# Designing a minibinder for a SUMO-like protein

The target is small ubiquitin-related modifier 2-like, from Oleaceae.

Target sequence: MAVNSNGKRPLEMPIDHPKIKLCIKTQDGDEVYYRVRRDRKIHSLLMAYCKEKNFEYEVMRFVYDGRRLDVKKTPDEIGMEDEDSIDAFTHGSGGGYLTMTLG

Starting binder: SYATIIAILEIIHATLKIITQILQILQDIAKANGDKKLANFVAAQLKIFQDEKREVGERIKYYKKLLRLANGGESPEEEEARRKYIELQ

In silico complex, binder last:
Amino acid sequence: MAVNSNGKRPLEMPIDHPKIKLCIKTQDGDEVYYRVRRDRKIHSLLMAYCKEKNFEYEVMRFVYDGRRLDVKKTPDEIGMEDEDSIDAFTHGSGGGYLTMTLG
Amino acid sequence: SYATIIAILEIIHATLKIITQILQILQDIAKANGDKKLANFVAAQLKIFQDEKREVGERIKYYKKLLRLANGGESPEEEEARRKYIELQ
Repeated sequence: MAVNSNGKRPLEMPIDHPKIKLCIKTQDGDEVYYRVRRDRKIHSLLMAYCKEKNFEYEVMRFVYDGRRLDVKKTPDEIGMEDEDSIDAFTHGSGGGYLTMTLG
Repeated sequence: SYATIIAILEIIHATLKIITQILQILQDIAKANGDKKLANFVAAQLKIFQDEKREVGERIKYYKKLLRLANGGESPEEEEARRKYIELQ
């Protein structure tokens, strides 16, 4: 950890954790919780979620922090933190913040 | 107190989140304009602020753990923290 120093930052800096806890919130109100590696593409989590819920991945939309997820990025690249949530919607259900705001 | 420290850190975290959101918008604009020099600069800044935001988030978790230990009891939110998680590789 590059910033774990005695003279420049608080000494209580914790050790980096390789996995984070994420929640996927289903459009019907259900929540599914995962522990995922921060260095693995988010696509693997979304596929596991679709398998768990028996959803077809291709008809799903995933939103994080008001923006559609780029599934080729890792949680670190997206800027996700431990205990963050992802919103899952069926295509054409009126999901997504921009669709609801405009429409 | 731990609660005071947490409150200050949450303000700092929210500020860093706003900064990263602004940088994401600037990155989108730079890419749309084909301005590679600006896009690269913004991407570097974005990484710096995302890293700082994550570190502050880790600090918040640390002090929340200390607060939980100091209070001797658990809130409903702390009980939820023991929720079962699906482990992914």

All structures and effects on binding described here come from computation, and none has been measured.

## Helices 1 and 2 near the target's Arg67 and Gly79

What happens when Q50F puts an aromatic ring on the binder's second helix?

Result: The mutation is predicted to stabilize the complex greatly, and the mutant becomes the working design. Gln50 rested against the target's Gly79, whereas Phe50 also covers Glu77 and Ile78 at the end of a target helix. Glycine leaves its backbone exposed, and a flat, nonpolar ring probably suits that surface and the neighboring isoleucine. Elsewhere, the binder's Gln24 comes to lie against the target's Arg67, while hydrogen bonds from binder Gln21 to target Asp65 and from binder Lys53 to the target's Gly79 backbone are lost.

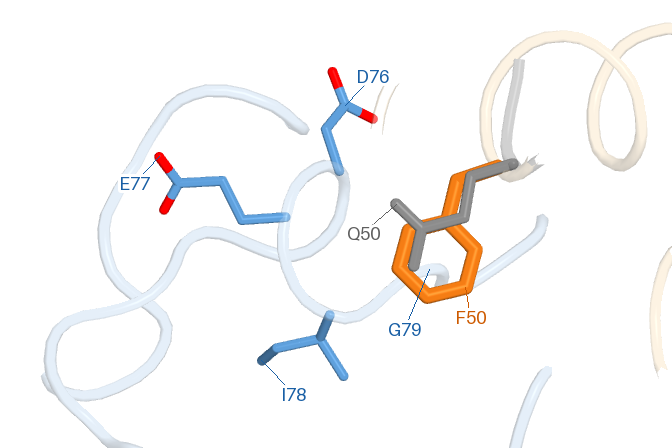
Q50F beside the target's Asp76, Glu77, Ile78 and Gly79, with the old side chain gray, the new one orange and target residues blue. Each close-up shows one of several predicted models, with close polar atoms joined by dashes; the text counts only contacts that most of the models share.

How does a small amide fare at the same position, in F50N?

Result: This mutant is predicted to destabilize the complex, so Phe50 stays. Asn50 reaches only the target's Gly79, much as the original glutamine did. The binder's Lys53 recovers its hydrogen bond to that glycine, but this apparently does not make up for the surface the ring covered.

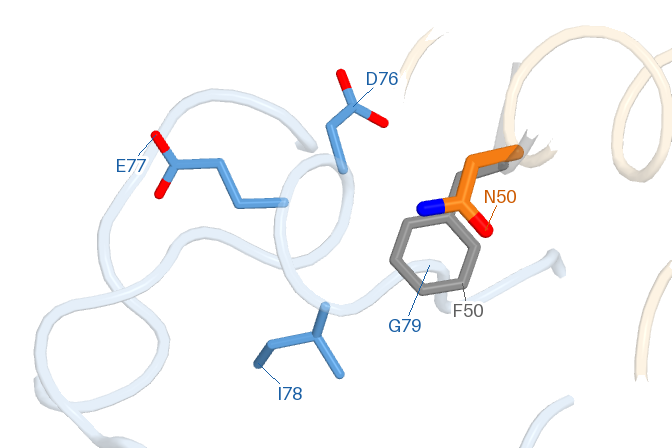
F50N with the target's Asp76, Glu77, Ile78 and Gly79.

What does Q24E do by adding a negative charge to helix 1?

Result: The complex is predicted to be destabilized, and Gln24 is kept. Both side chains lie against the target's Arg67, and the glutamate adds a salt bridge, so the contacts do not explain the loss. One possibility is that Arg67, already paired with the binder's Asp28, gains too little from another acid to repay the cost of shielding it from water.

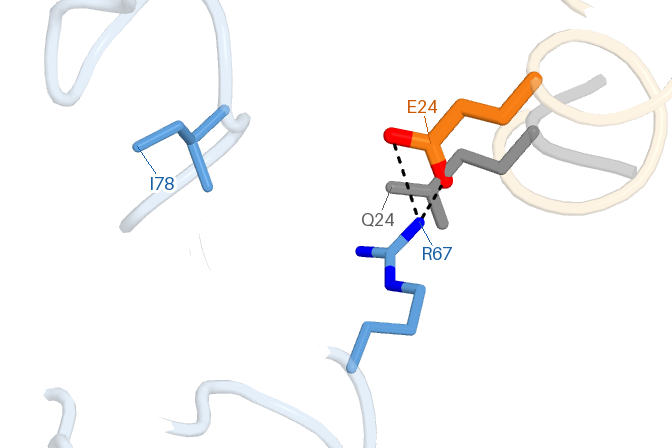
Q24E with the target's Arg67 and Ile78.

## The tail and the flanking helical contacts

Does it matter if E87D shortens an acid in the binder's C-terminal tail?

Result: Predicted stability is essentially unchanged, and the working design keeps Glu87. The glutamate forms salt bridges with Lys19 and Arg35 on the target's strands and also leans on Arg35. Aspartate retains only the Lys19 bridge, which suggests that this side chain's reach to Arg35 is dispensable.

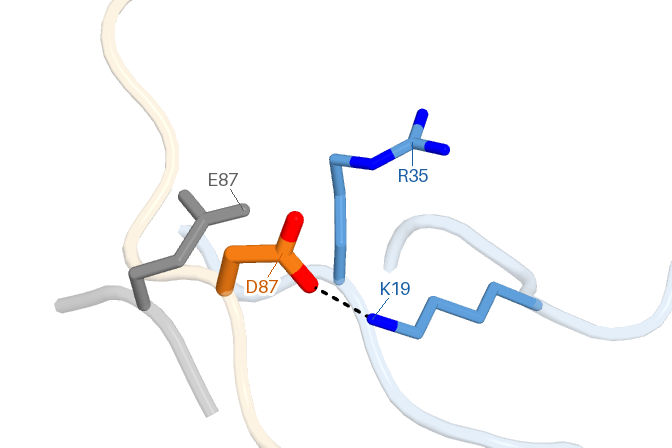
E87D with the target's Lys19 and Arg35.

What is the combined effect of Q24A/E55D/E58Q, spread over helices 1 and 2?

Result: Together they are predicted to destabilize the complex, and none is adopted. Ala24 gives up the glutamine's contact with the target's Arg67, and Asp55 loses the glutamate's contact with the target's Ile15. Gln58 removes a negative charge from beside the target's Asp82 but only grazes Ile15. The binder's Lys53 and Lys61 gain hydrogen bonds to the target backbone, while its Glu80 no longer lies against the target's Lys21. Lost packing may outweigh the gains, though no single mutation can be blamed.

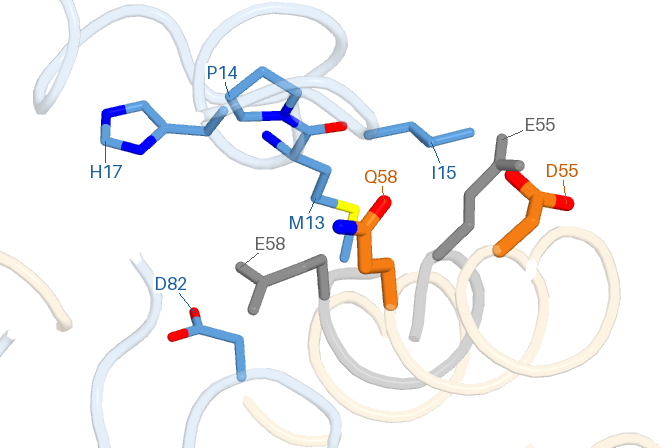
E58Q and E55D with the target's Met13, Pro14, Ile15, His17 and Asp82.

How does the tail respond when Y85V exchanges a ring for a small branched side chain?

Result: The mutation is predicted to leave stability about where it was, so Tyr85 remains. Valine touches the same target residues as tyrosine: Lys21, Tyr33, Tyr34 and Arg35. A compact nonpolar group seems sufficient on this strand surface. Nearby, the binder's Arg83 gains a salt bridge with the target's Glu83 but also approaches the like-charged Lys21.

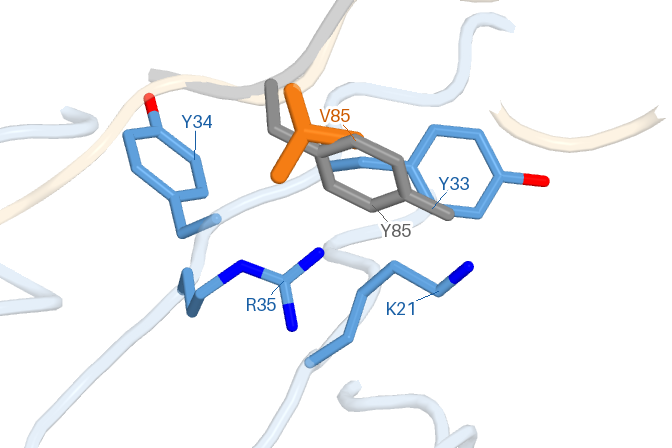
Y85V with the target's Lys21, Tyr33, Tyr34 and Arg35.

## Charged side chains across the interface

What follows from replacing charges in helix 2, helix 3 and the tail with R54I/E80Y/K84A?

Result: The mutant is predicted to destabilize the complex severely and is set aside. It has no reliably modelled placement on the target, so only the old contacts can be described. The binder's Arg54 sat near the target's Arg38 and made a backbone hydrogen bond with its Glu81. Binder Glu80 formed a salt bridge with target Lys21, and binder Lys84 just brushed target Tyr33. Tyrosine cannot replace that salt bridge, and isoleucine offers no charge to the acidic loop around Glu81, but the individual effects are unknown.

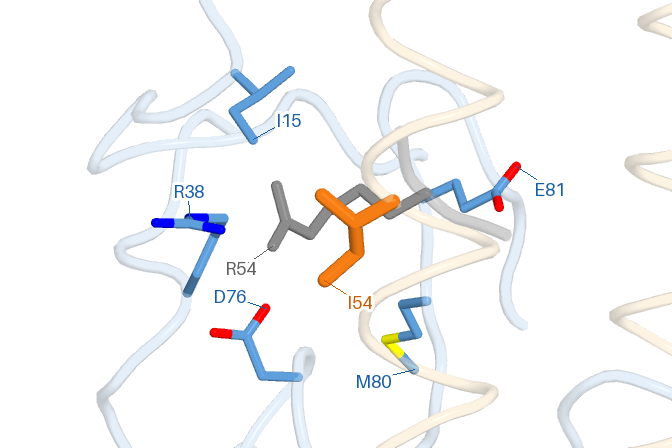
R54I, laid onto the working design's pose, with the target's Ile15, Arg38, Asp76, Met80 and Glu81.

What changes when D28E lengthens an acid on helix 1?

Result: Destabilization is predicted, and Asp28 is retained. Either acid forms a salt bridge with the target's Arg67, but in the mutant the binder's Gln24 loses its contact with that arginine. The shorter aspartate may hold Arg67 where both binder residues can reach it.

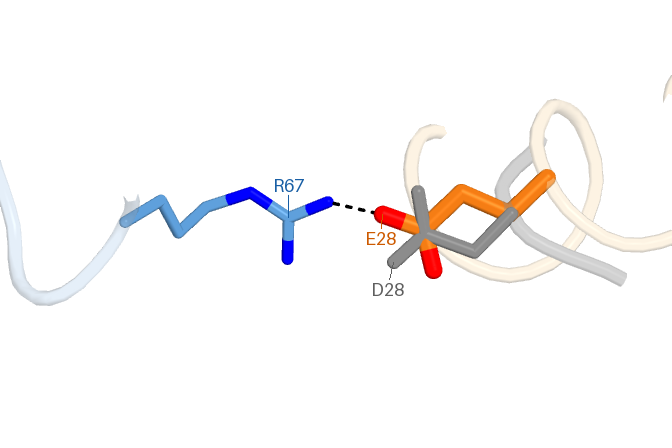
D28E with the target's Arg67.

How does the complex respond to H13N/K61R/K84M, in helix 1, helix 2 and the tail?

Result: These mutations are predicted to destabilize it greatly, and the working design stands. The mutant's position on the target is too uncertain to assign contacts. Before, the binder's His13 lay against the target's Glu81 and hydrogen-bonded to it, and its Lys61 paired with the target's Asp82, close to Lys21. Binder Lys84 had only a glancing contact with target Tyr33. Asparagine may be too small to stand in for histidine, or arginine may fit poorly despite keeping the charge; this mutant cannot separate the causes.

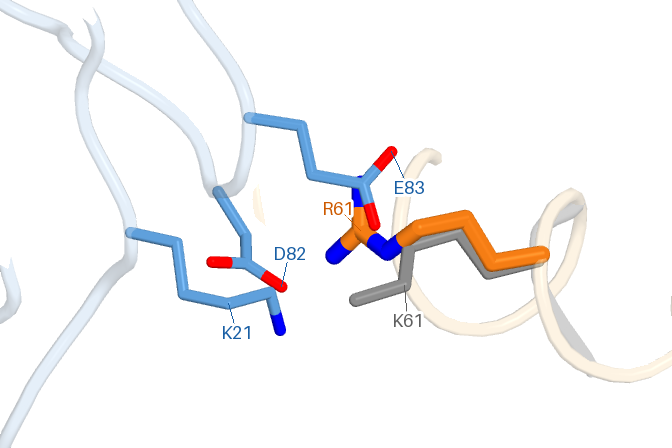
K61R, laid onto the working design's pose, with the target's Lys21, Asp82 and Glu83.

What do F50Y/Y62G/E80R do to helices 2 and 3?

Result: A large destabilization is predicted, and all three are discarded. Tyr50 still covers the target's Ile78 and Gly79 but loses Glu77. Gly62 gives up a faint contact with the target's Glu12, and glycine also tends to weaken helices. Arg80 replaces the salt bridge to the target's Lys21 with a like-charge encounter, although it finds a new partner in the target's Glu83. Any of these could contribute, so tyrosine at position 50 cannot be judged alone.

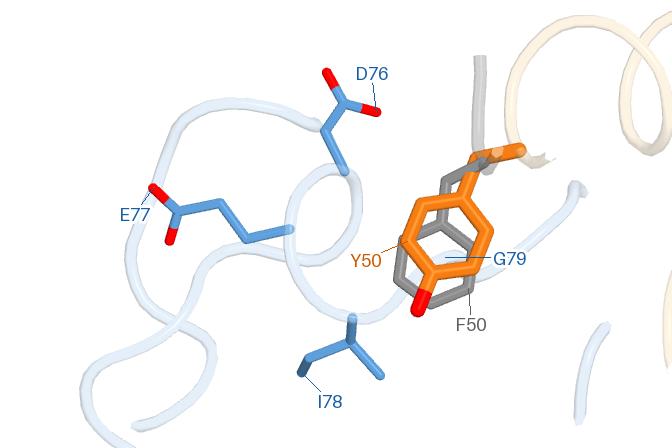
F50Y with the target's Asp76, Glu77, Ile78 and Gly79.

## The rim and the target's N-terminal loop

Does the charge introduced by Q27E on helix 1 make a difference?

Result: The complex is predicted to be neither stabilized nor destabilized appreciably, and Gln27 stays. The glutamine only skims the target's Lys73, and the glutamate makes no lasting contact with the target. Opposite charges that are merely in the same neighborhood apparently add little.

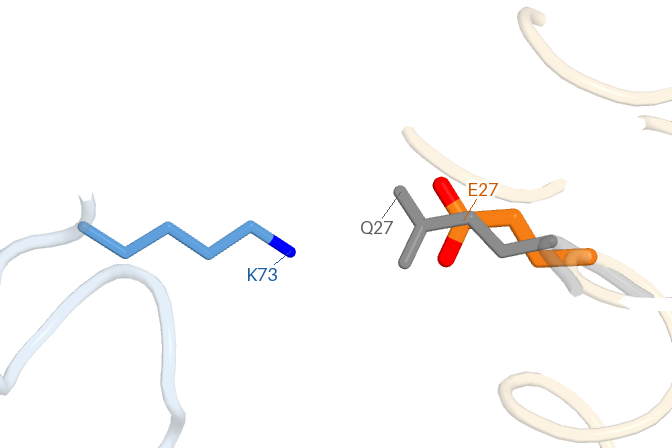
Q27E with the target's Lys73.

What comes of placing a large ring on helix 2 with R59W?

Result: Little change in stability is predicted, so the mutation is not carried forward. Arg59 has no persistent target contact in the working design, while Trp59 settles against the target's Met13. The binder's Ile86 also picks up a contact with the target's Glu52. Tryptophan and methionine are chemically well matched, but Met13 lies in a loop near the target's N-terminus that may be too mobile to reward the contact.

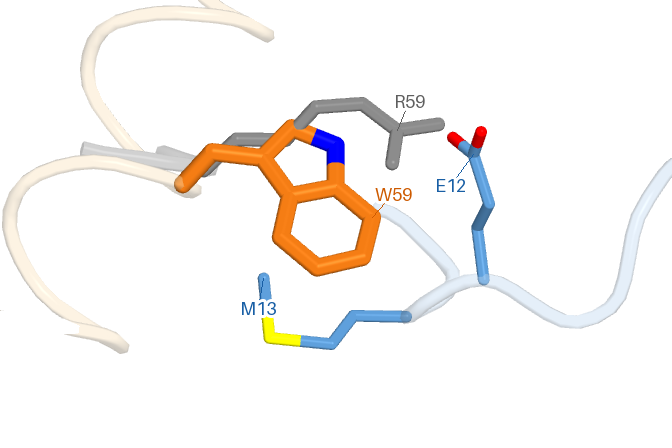
R59W with the target's Glu12 and Met13.

And if E58K reverses the neighboring charge?

Result: Predicted stability again holds about level, and Glu58 remains. The glutamate sits near the target's like-charged Asp82, whereas lysine forms a salt bridge with the target's Asp16. The binder's Lys61 also engages the target's Asp82 more closely and pairs with its Glu83. These contacts look favorable and do not explain the flat outcome, though exposed salt bridges often gain little over contact with water.

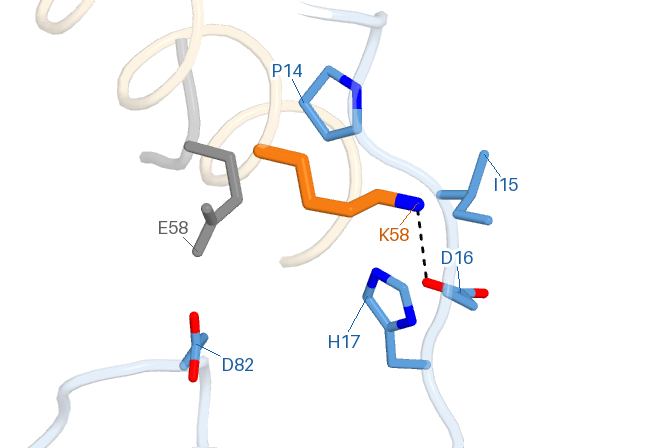
E58K with the target's Pro14, Ile15, Asp16, His17 and Asp82.

What is the effect of Q21D/E58Y/E80D, which alters each of the binder's helices?

Result: The combination is predicted to stabilize the complex and becomes the working design. Tyr58 removes the acid near the target's Asp82 and lays its ring against Ile15. Asp80 preserves the salt bridge to the target's Lys21, though it sits near the like-charged Glu83, which now pairs with the binder's Lys61. Asp21 turns a marginal contact with the target's Asp65 into an apparently unfavorable meeting of acids. Tyrosine packing is a plausible source of the gain, since removing the acid with lysine made no difference, but none of these mutations is tested alone.

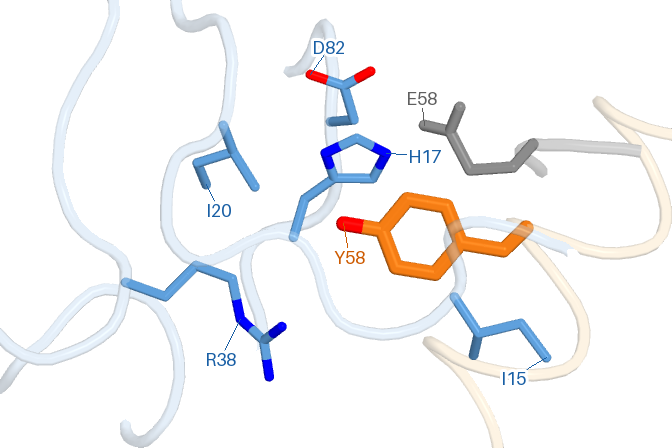
E58Y with the target's Ile15, His17, Ile20, Arg38 and Asp82.

## The acidic loop and the strand beside the tail

How does R54Y/K84M/E87S, in helix 2 and the tail, compare with this working design?

Result: It is predicted to destabilize the complex sharply and is dropped. No dependable arrangement of the two proteins emerges. In the working design, the binder's Arg54 lies against the target's Asp76, forming a salt bridge and a hydrogen bond to its backbone, and makes a backbone hydrogen bond with Glu81. Binder Glu87 pairs with target Lys19 and Arg35, while binder Lys84 scarcely meets target Tyr33. Neither tyrosine nor serine can form those salt bridges. Both mutants lacking Arg54 fare badly, but both also change Lys84 and remove an acid, so the arginine's importance remains an inference.

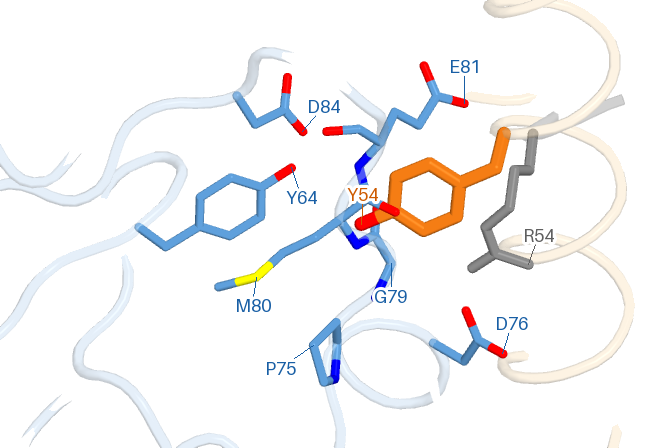
R54Y, laid onto the working design's pose, with the target's Tyr64, Pro75, Asp76, Gly79, Met80, Glu81 and Asp84.

What does Y85V do now that the binder carries Q21D/E58Y/E80D?

Result: This time it is predicted to stabilize the complex, and Val85 joins the working design. As before, valine contacts the same target residues as tyrosine: Lys21, Tyr33, Tyr34 and Arg35. The differences lie elsewhere. Binder Glu79 gains a salt bridge with target Lys21, near the like-charged Glu83, and binder Arg54 rests against target Arg38. Binder Lys61 loses its bridge to target Glu83, and binder Glu87 loses some contact with target Lys19. Valine favors an extended backbone and may let the tail and helix 3 settle better alongside the other mutations, but its own contacts do not explain why the outcome differs.

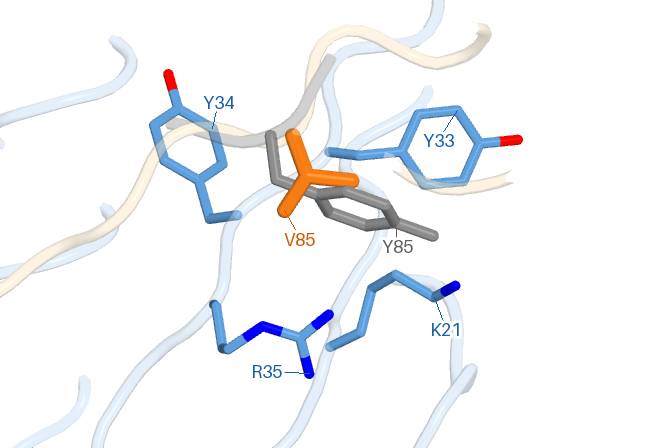
Y85V in the Q21D/E58Y/E80D background, with the target's Lys21, Tyr33, Tyr34 and Arg35.

## What the target asks of a binder

The best design carries Q21D/Q50F/E58Y/E80D/Y85V. Its interface is modelled with confidence, and it is predicted to form a much more stable complex than the starting binder.

Final binder: SYATIIAILEIIHATLKIITDILQILQDIAKANGDKKLANFVAAQLKIFFDEKREVGYRIKYYKKLLRLANGGESPEEEDARRKVIELQ

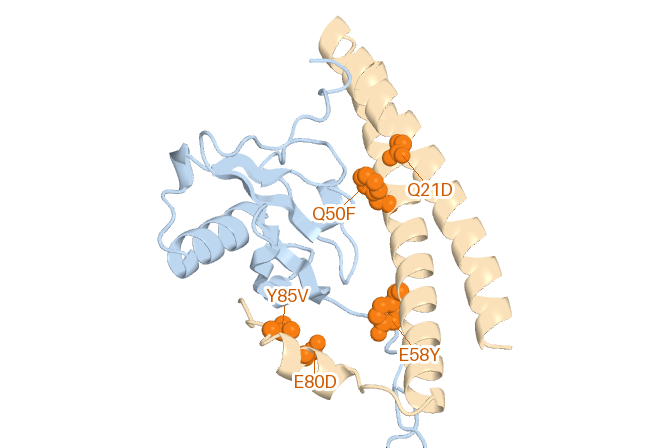
The whole final complex, with the target pale blue, the binder pale orange and side chains that differ from the start as orange spheres.

The predictions most clearly favor phenylalanine at binder position 50, covering the target's Glu77, Ile78 and Gly79. They also favor a compact valine at 85 against the target's strands, depending on the surrounding sequence. With less certainty, they favor tyrosine at 58, which in the final model meets the target's Met13, Pro14 and His17.

The modelled tail pairs with a target strand through backbone hydrogen bonds from Ile86 and Leu88, and the leucine fits among the target's Tyr34, Val36, Leu45 and Ala48. Neither position is varied, so their importance rests on structure alone.

Among polar groups, the predictions favor keeping the binder's Gln24 and Asp28 at the target's Arg67. Combined mutants suggest also keeping His13, Arg54 and Lys61 toward the target's acidic stretch from Asp76 to Glu83, and acids at 80 and 87 toward its Lys21, Lys19 and Arg35.

The changes to avoid, by these predictions, are a small amide at 50, glutamate at 24 or 28, and replacing several established polar contacts at once. Extra charges or bulk at the rim bring no predicted gain on their own, even when they create a new contact.